Designing a nanobody against a DUF3081 domain-containing protein

The target was a DUF3081 domain-containing protein from Gammaproteobacteria, and the sequence shown may be only one domain of it.

Target sequence: MEHKVDIQMVLSAFQKIRDNGQQTEEGFELQGVEAISSMDGYSIVMKDGHATLYLNFHNTFQFDSDTQDHAEALLHQIEEIDRNF

Starting nanobody, numbered straight along the chain: QVQLVESGGGSVQAGGSLRLSCAASGSTSNIYAMGWYRQAPGKQRELVAAIFSIGVPHYADFVKGRFTISRDNAKNTVYLQMNSLKPEDTAVYYCKALATSGSSGTETIPYWGQGTQVTVSS

This is the structural model for those sequences.
Amino acid sequence: MEHKVDIQMVLSAFQKIRDNGQQTEEGFELQGVEAISSMDGYSIVMKDGHATLYLNFHNTFQFDSDTQDHAEALLHQIEEIDRNF
Amino acid sequence: QVQLVESGGGSVQAGGSLRLSCAASGSTSNIYAMGWYRQAPGKQRELVAAIFSIGVPHYADFVKGRFTISRDNAKNTVYLQMNSLKPEDTAVYYCKALATSGSSGTETIPYWGQGTQVTVSS
């Protein structure tokens, strides 16, 4: 499963979730996407109920999901957030 | 093209402190993350700390609590404050930056500094 991910868009969406979302136990949530950062990890994390996107410092991103459709749905919603906020 | 220049390395006694700086120049608007790796003689280069353009820092487990990474966006400079230094922290410290390339912004290019020596004596 290969995705062409706009890294600047993902980071922009992450910032918009932090700025416009509601606080959760681990981060902020907006439009069904939770944005989490950790002092102990090398990853920025964005997730919904079905998929998780990781962005790390080793030049890579990674989806953790059971299906490609779940990963694409998460990415689509991230793009929607970046477009609308 | 991005150029990275490290500074602030040197020799200190165990328990001491050093502050490393890495200044980026050139086409810096596409940098989305900066951070530090280190390499001791005979060992592999290992990640120490990183910070994304959105200001979120990350640390390797071995340095948590002793080192702090920070970023000055106006100067395109990242800092590593190293406290409570131990002899095992002796290494060459390398700055790394990740930048997007191309008109689409979907490709990532790593840039590396030349390294700065940190030596911690007992």
């Amino acid at each position: 499963m290969e995705h062409k991910v706009d890294i600047q868009m993902v980071l922009s969406a992450f910032q918009k979730i932090r700025d416009n979302g509601q606080q959760t136990e681990e981060g902020f949530e907006l439009q069904g996407v939770e944005a989490i950062s950790s002092m102990d990890g090398y990853s920025i994390v964005m997730k919904d109920g079905h998929a998780t996107l990781y962005l790390n410092f080793h030049n890579t991103f990674q989806f953790d999901s059971d299906t490609q459709d779940h990963a694409e749905a998460l990415l689509h919603q991230i793009e929607e957030i970046d477009r609308n906020f | 093209q991005v150029q990275l220049v490290e500074s602030g390395g040197g020799s200190v006694q165990a328990g001491g402190s050093l502050r490393l700086s890495c200044a980026a120049s050139g086409s810096t608007s596409n940098i989305y993350a900066m951070g530090w790796y280190r390499q001791a003689p005979g060992k592999q280069r290992e990640l120490v700390a990183a910070i994304f353009s959105i200001g979120v820092p990350h640390y390797a487990d071995f340095v948590k609590g002793r080192f702090t990474i920070s970023r000055d966006n106006a100067k395109n400079t990242v800092y590593l404050q190293m406290n409570s230094l131990k002899p095992e922290d002796t290494a060459v410290y390398y700055c790394k930056a990740l930048a997007t390339s191309g008109s689409s912004g979907t490709e990532t290019i790593p840039y590396w500094g030349q390294g700065t020596q940190v030596t911690v004596s007992s």

The structures and the outcomes below were all computed, not measured, so read every statement about binding as a prediction drawn from a model.

The first variant carried three substitutions: leucine in place of Phe52, isoleucine in place of Leu98 and glutamine in place of Pro110. It was predicted to be a comparable hit to the reference, which was the starting design. Phe52, in CDR2, had packed against Ile44, Leu55 and Asn56 of the target; Leu52 packed against Leu55 and Phe57 instead. In CDR3, Leu98 had packed on the target's Phe57, which Ile98 only grazed, and residue 110 made no steady contact in either form. Elsewhere, the binder's His58 gained packing on Phe57, while its Tyr37 and Leu47 lost theirs, and Tyr37 also lost a hydrogen bond to the target's His58. Gains and losses probably offset each other. The starting design remained the reference.

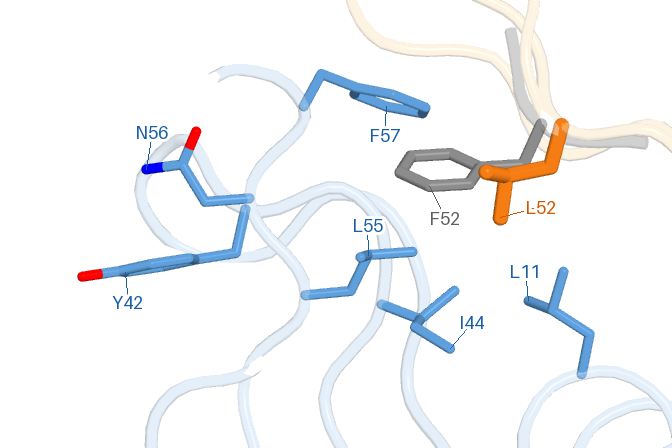
Leucine (orange) in place of Phe52 (gray), with target residues including Ile44, Leu55 and Phe57 in blue. In every panel, a dashed line is a polar contact in that particular model; the description keeps to bonds found in a majority of the models.

The next variant had aspartate in place of Ala33, asparagine in place of Ser53 and arginine in place of Gly105. Set against the reference, it was predicted to bind tighter. At position 33, in CDR1, both the old and the new residue packed on the target's Phe57. In CDR2, Ser53 had only brushed Leu11, whereas Asn53 formed a hydrogen bond to Gln8. The glycine at 105, in CDR3, had made slight contact with Asp6 and Ile7; Arg105 packed on Asp6 and Gln8, formed a salt bridge with Asp6, and shared a backbone-to-backbone hydrogen bond with Ile7. A positive side chain facing a negative one is a likely contributor, but the three substitutions came together and the credit cannot be divided. This variant became the reference.

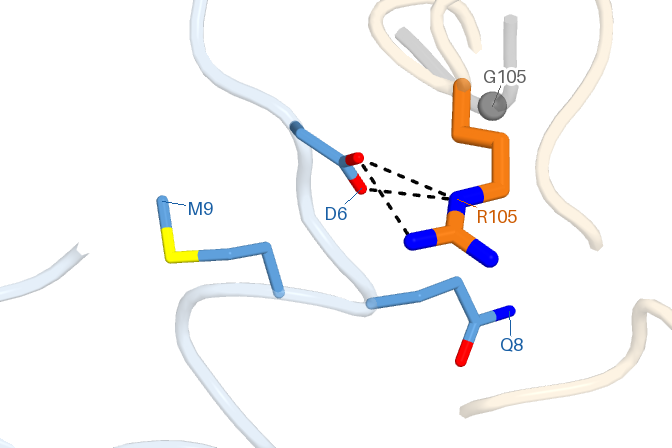
Arginine in place of Gly105, near Asp6, Gln8 and Met9 of the target.

Next to be assessed was the variant with phenylalanine in place of Ile54 and tryptophan in place of Lys96, and its predicted binding was far weaker than that of the reference. Ile54, in CDR2, had packed on Leu11, Phe14 and Gln15 along a target helix, and its backbone had hydrogen-bonded to Arg18. Lys96, in CDR3, had no steady contact to lose. The model could not place this variant with confidence, so its new contacts are unknown. One plausible reason is that the larger phenylalanine did not fit where isoleucine had sat, though the tryptophan may have contributed. The reference was kept.

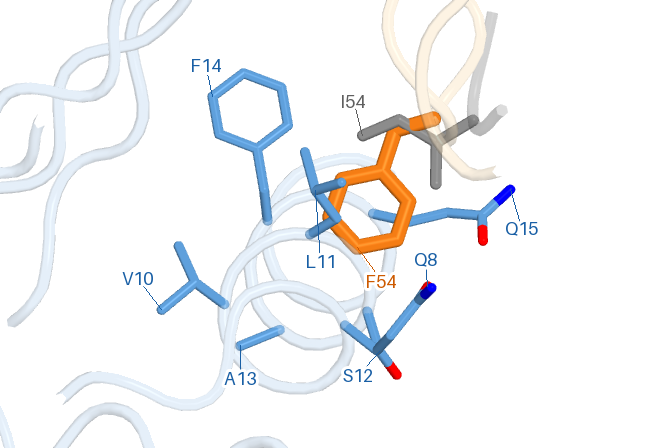
Phenylalanine in place of Ile54, laid onto the earlier design's pose beside Leu11, Phe14 and Gln15 of the target.

Aspartate in place of Asn53, together with isoleucine in place of Val56: the predicted effect was unfavorable for binding, plainly though not drastically. Asn53 had hydrogen-bonded to the target's Gln8; Asp53 did no more than skim Leu11. Val56, also in CDR2, had touched several target residues lightly, and the larger Ile56 packed on Phe14 and Ile44. The binder's Asn30 also lost its backbone hydrogen bond to Gln8. The losses at Gln8 may have outweighed the added greasy contact, but the pair was not separated. The reference did not change.

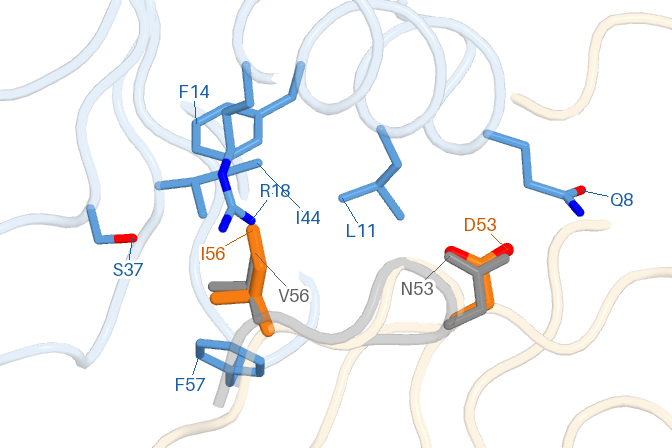
Isoleucine in place of Val56 and aspartate in place of Asn53, with target residues including Gln8, Phe14 and Ile44.

The variant with tyrosine in place of Arg105 was predicted to engage the target far less strongly than the reference did. This was a single substitution, so the result belongs to position 105 alone. Arg105 had packed on the target's Asp6 and Gln8, held the salt bridge to Asp6 and shared the backbone hydrogen bond with Ile7. No reliable placement was obtained for the tyrosine version. Tyrosine carries no positive charge and cannot form that salt bridge, which is the likeliest reason for the fall. Arginine stayed in the reference.

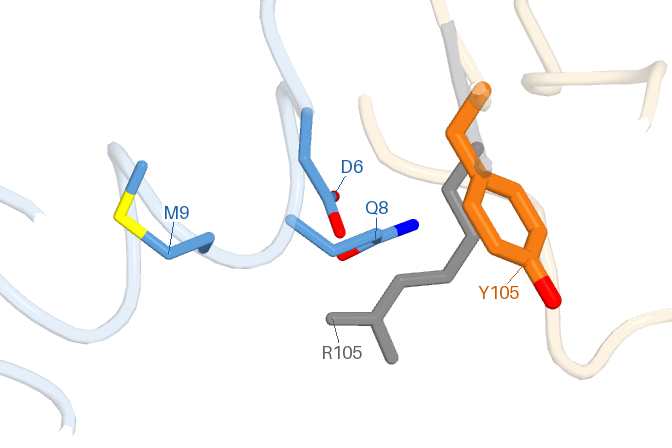
Tyrosine in place of Arg105, near Asp6, Gln8 and Met9 of the target.

I'd call serine in place of Thr100 with glycine in place of Ser104 a clear loser for binding the target, as far as the prediction goes; the drop was large. Both positions lie in CDR3. Thr100 had packed on the target's Ile7 and Gln8 and hydrogen-bonded to Gln8, while Ser104 had made only slight contact with Asp6. The modelled pose was too uncertain to show what replaced these contacts. Serine keeps threonine's hydroxyl but lacks its methyl group, so reduced packing is one possible cause. The share due to Gly104 is unknown. The reference stood.

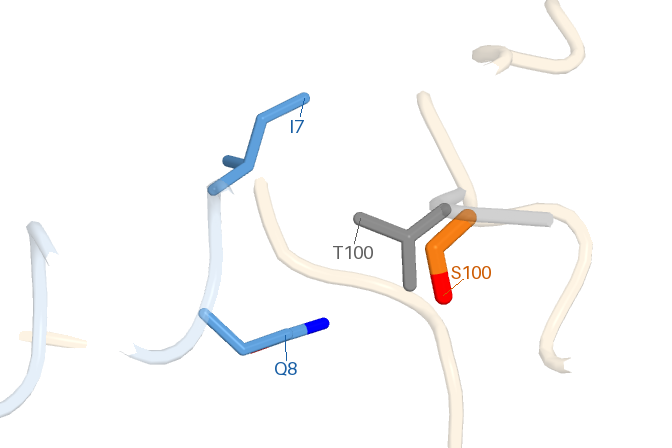
Serine in place of Thr100, laid onto the earlier design's pose beside Ile7 and Gln8 of the target.

The variant with leucine in place of Ile54 was predicted to be a much weaker hit than the reference. Ile54 had packed on Leu11, Phe14 and Gln15 of the target, with a backbone hydrogen bond to Arg18, and the model gave no trustworthy pose once leucine was there. Leucine and isoleucine are equally greasy and have the same number of atoms, but they branch at different points. The result therefore suggests that side-chain shape matters here as well as greasiness. Isoleucine was retained.

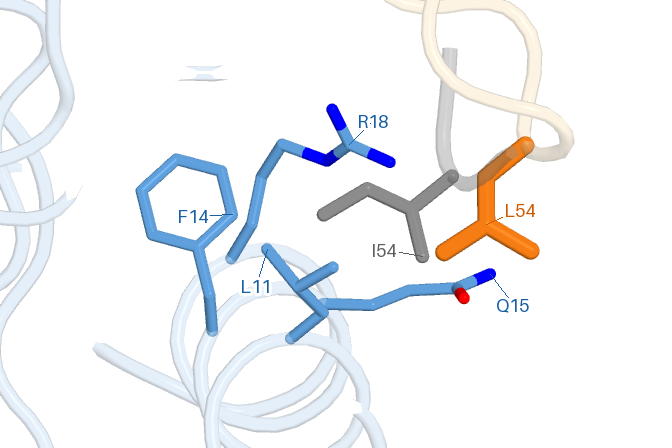
Leucine in place of Ile54, near Leu11, Phe14, Gln15 and Arg18 of the target.

Another variant combined valine in place of the binder's His58, tyrosine in place of Arg105 and tyrosine in place of Thr106. Against the reference, it was predicted to bind far more weakly. His58, in CDR2, had only grazed the target's Ser43. Arg105 had supplied the salt bridge to Asp6, and Thr106 beside it had packed on Lys4 and Val5. The complex could not be modelled with confidence. Losing the positive charge at 105 probably accounts for much of the damage, since tyrosine there was enough for a large drop by itself. What the other two added cannot be told. The reference was unchanged.

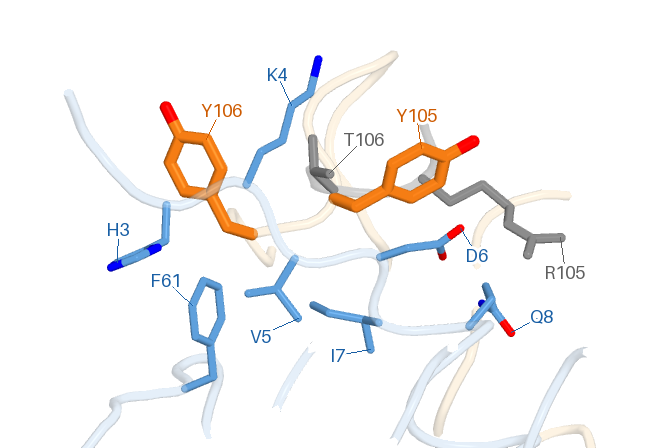
Tyrosine in place of Arg105 and of Thr106, with target residues including Lys4, Val5 and Asp6.

The variant assessed next had serine in place of Thr106 and valine in place of Thr108, and its predicted binding was far weaker than that of the reference. Thr106 had packed on the target's Lys4 and Val5; Thr108, further along CDR3, had touched Ile7 only lightly. The variant's own contacts could not be read, because its pose was not dependable. Serine is smaller than threonine and may have packed less well at 106, but the valine arrived with it, so neither can be blamed alone. Both threonines stayed.

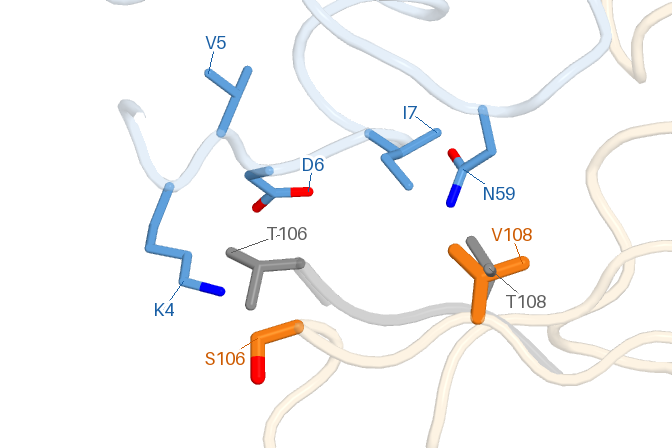
Serine in place of Thr106 and valine in place of Thr108, laid onto the earlier design's pose near Lys4, Val5 and Ile7 of the target.

Threonine in place of Ile54: the predicted effect was strongly unfavorable for binding. The isoleucine had packed on the target's Leu11, Phe14 and Gln15, and its backbone had hydrogen-bonded to Arg18. With threonine, the model again failed to settle on a pose. Threonine branches at the same point as isoleucine but is smaller and more polar, so it probably offered too little greasy surface to Leu11 and Phe14. The reference kept Ile54.

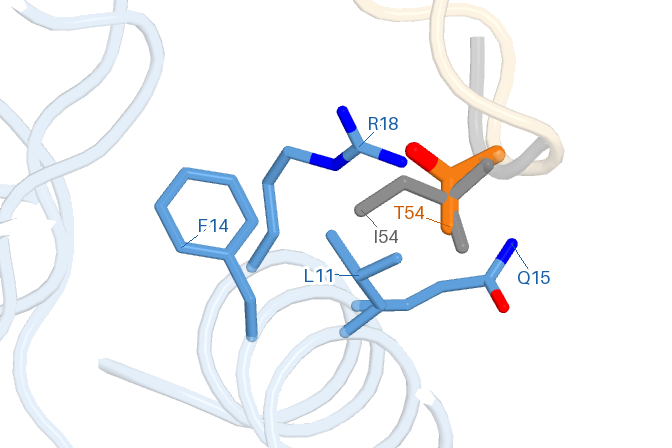
Threonine in place of Ile54, laid onto the earlier design's pose near Leu11, Phe14, Gln15 and Arg18 of the target.

The variant with leucine in place of Phe52 was predicted to engage the target more strongly than the reference did. Phe52 had packed on Leu11, Ser43, Ile44 and Leu55 of the target, and Leu52 kept only Leu11 and Leu55. Its neighbors gained contacts, however: Asp33 formed a hydrogen bond to Asn59, and Val56 packed on Ser37 and Ile44. The smaller side chain may have left room for those neighbors. The same substitution had come out level earlier, but in a different background and with two companions. This variant became the reference.

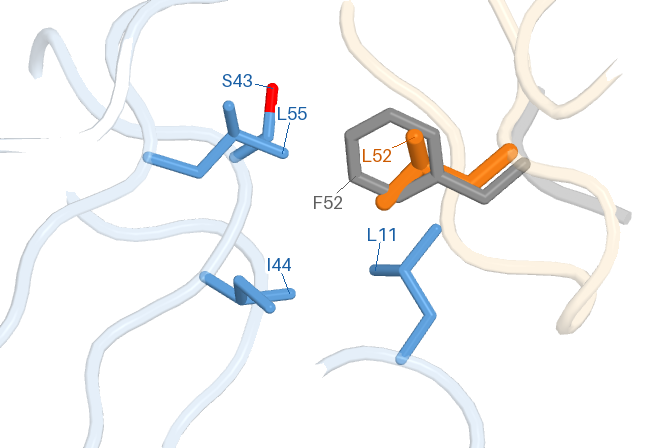
Leucine in place of Phe52, with Leu11, Ser43, Ile44 and Leu55 of the target.

I'd call asparagine in place of Thr106 a loser for binding the target, again as a prediction, and by a plain rather than a large margin. Thr106 had packed on the target's Lys4 and Val5, and Asn106 packed on the same two residues. The listed contacts therefore do not explain the drop. Threonine was kept in the reference.

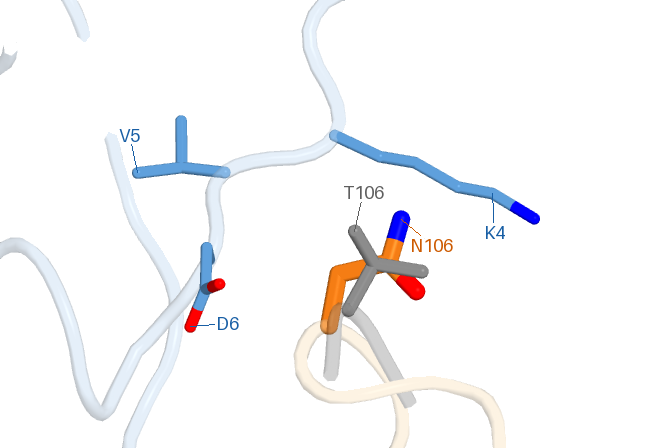
Asparagine in place of Thr106, near Lys4, Val5 and Asp6 of the target.

A variant with serine in place of Ile31, phenylalanine in place of Tyr32 and phenylalanine in place of Leu98 was predicted to be a far weaker hit than the reference. In CDR1, Ile31 had barely met the target's Gln8, while Tyr32 had packed on Ile7 and Leu11. Leu98, in CDR3, had packed on Asn59. The model offered no firm pose, so the fate of these contacts is unknown, and nothing shows which of the three substitutions did the harm. The reference was not replaced.

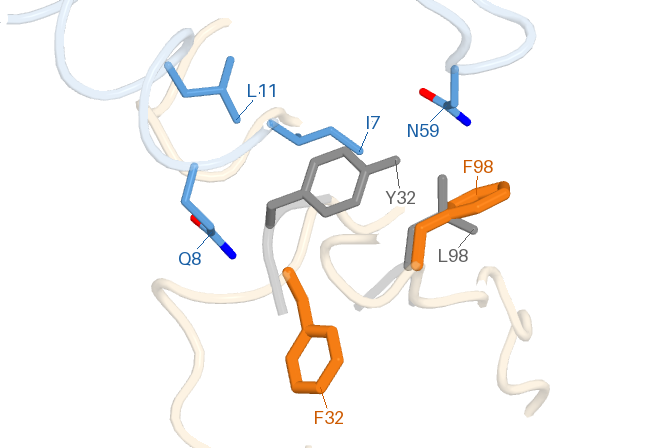
Phenylalanine in place of Leu98 and of Tyr32, laid onto the earlier design's pose near Ile7, Leu11 and Asn59 of the target.

Leucine in place of Ile54 was then paired with tyrosine in place of Pro57. Compared with the reference, this variant was predicted to bind far more weakly. Ile54 had packed on the target's Leu11, Phe14 and Gln15, and Pro57, also in CDR2, had just touched Ser38. The pose was once more unreliable. The leucine alone had brought a large drop in an earlier background, so its shape is again a likely cause; any effect of Tyr57 remains hidden. The reference went forward unaltered.

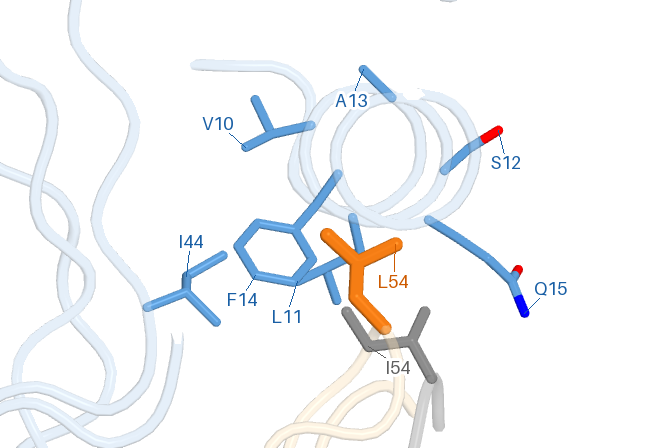
Leucine in place of Ile54, laid onto the earlier design's pose near Leu11, Phe14, Gln15 and Ile44 of the target.

The following variant had leucine in place of Asn30, isoleucine in place of Leu52 and glycine in place of Ser104, and its predicted binding was much weaker than that of the reference. Asn30, in CDR1, had used its backbone to hydrogen-bond to the target's Gln8. Leu52 had packed on Leu11 and Leu55, and Ser104 had lightly touched Asp6. No confident model emerged to show what became of these contacts, and with three substitutions made at once the cause cannot be assigned. The reference held.

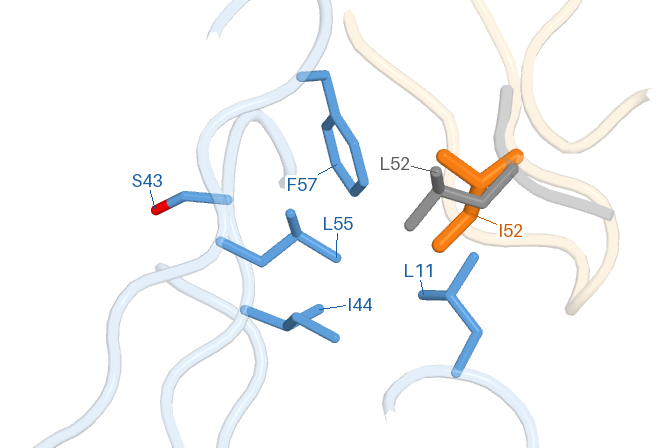
Isoleucine in place of Leu52, with target residues including Leu11, Ile44 and Leu55.

Leucine in place of Tyr32 with serine in place of Thr108: the predicted effect was heavily unfavorable for binding. Tyr32 had packed on the target's Ile7 and Leu11; Leu32 packed on Ile7 and Gln8, giving up Leu11. Thr108 had made faint contact with Ile7, and Ser108 made none that lasted. Ile54 also lost its packing on Gln15, and Thr100 lost both its packing on Ile7 and its hydrogen bond to Gln8. Leu47 gained packing on Phe57. Leucine has no aromatic ring, which may be why position 32 held this surface less well, though the serine could have played a part. The reference remained in place.

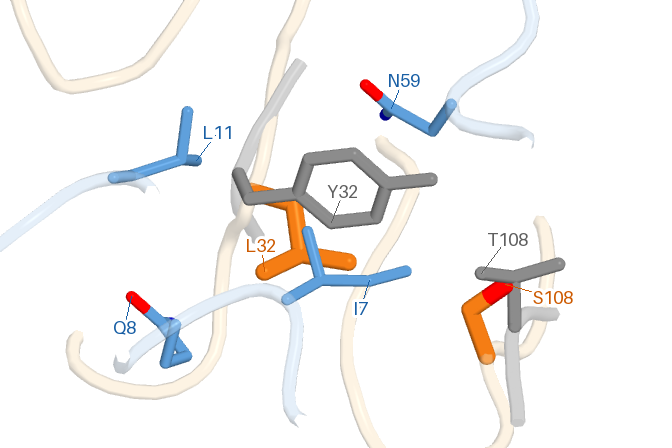
Leucine in place of Tyr32 and serine in place of Thr108, near Ile7, Gln8, Leu11 and Asn59 of the target.

The variant with phenylalanine in place of Tyr32 and glutamate in place of Leu98 was predicted to engage the target more strongly than the reference did. Phe32 packed on Ile7 and Leu11, as the tyrosine had, and also on Asn59. Leu98 had packed on Asn59, and Glu98 formed a hydrogen bond to it. The binder's His58 gained a hydrogen bond to Ser43, while Thr100 lost its packing on Ile7 and Arg105 its backbone hydrogen bond with that residue. A polar side chain at 98 plausibly suits the polar Asn59, but the two substitutions were not tested apart. This variant became the reference.

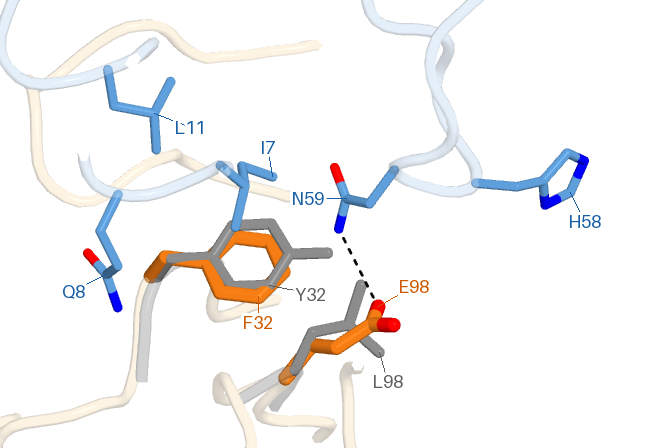
Phenylalanine in place of Tyr32 and glutamate in place of Leu98, near Ile7, Leu11 and Asn59 of the target.

That variant was the best design overall, with predicted binding far stronger than the starting design's. It differs from the start by Phe32, Asp33, Leu52, Asn53, Glu98 and Arg105.

Final design: QVQLVESGGGSVQAGGSLRLSCAASGSTSNIFDMGWYRQAPGKQRELVAAILNIGVPHYADFVKGRFTISRDNAKNTVYLQMNSLKPEDTAVYYCKAEATSGSSRTETIPYWGQGTQVTVSS

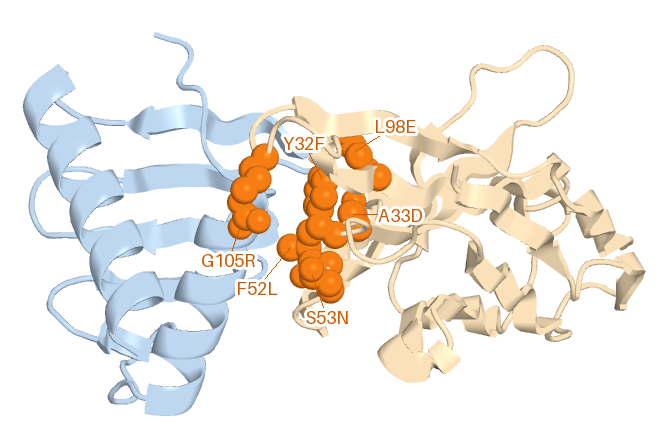
The whole final complex, with the target in pale blue, the binder in pale orange, and the side chains that differ from the start as orange spheres.

What this target wants, as far as the predictions show, is a greasy center with polar and charged contacts around it. Position 54 is the most exacting: isoleucine is favored against Leu11, Phe14 and Gln15, and leucine and threonine each brought a large predicted loss on their own. Position 52 favors leucine, which did better than phenylalanine once the other early changes were in place. Position 32 seems to want an aromatic ring against Ile7 and Leu11, with phenylalanine serving well beside Glu98.

Around that center, position 105 favors arginine, paired with the target's Asp6; tyrosine there was costly. Position 106 favors threonine against Lys4 and Val5, since asparagine alone weakened the predicted binding. Threonine at 100, asparagine at 53 and glutamate at 98 supply hydrogen bonds to Gln8 or Asn59, and Asp33 also reaches Asn59, but these four were only ever changed alongside other residues, so their separate worth is less certain.

The predictions favor avoiding any change at Ile54, the loss of positive charge at 105, and replacements for Thr106, even ones that appear to keep its contacts.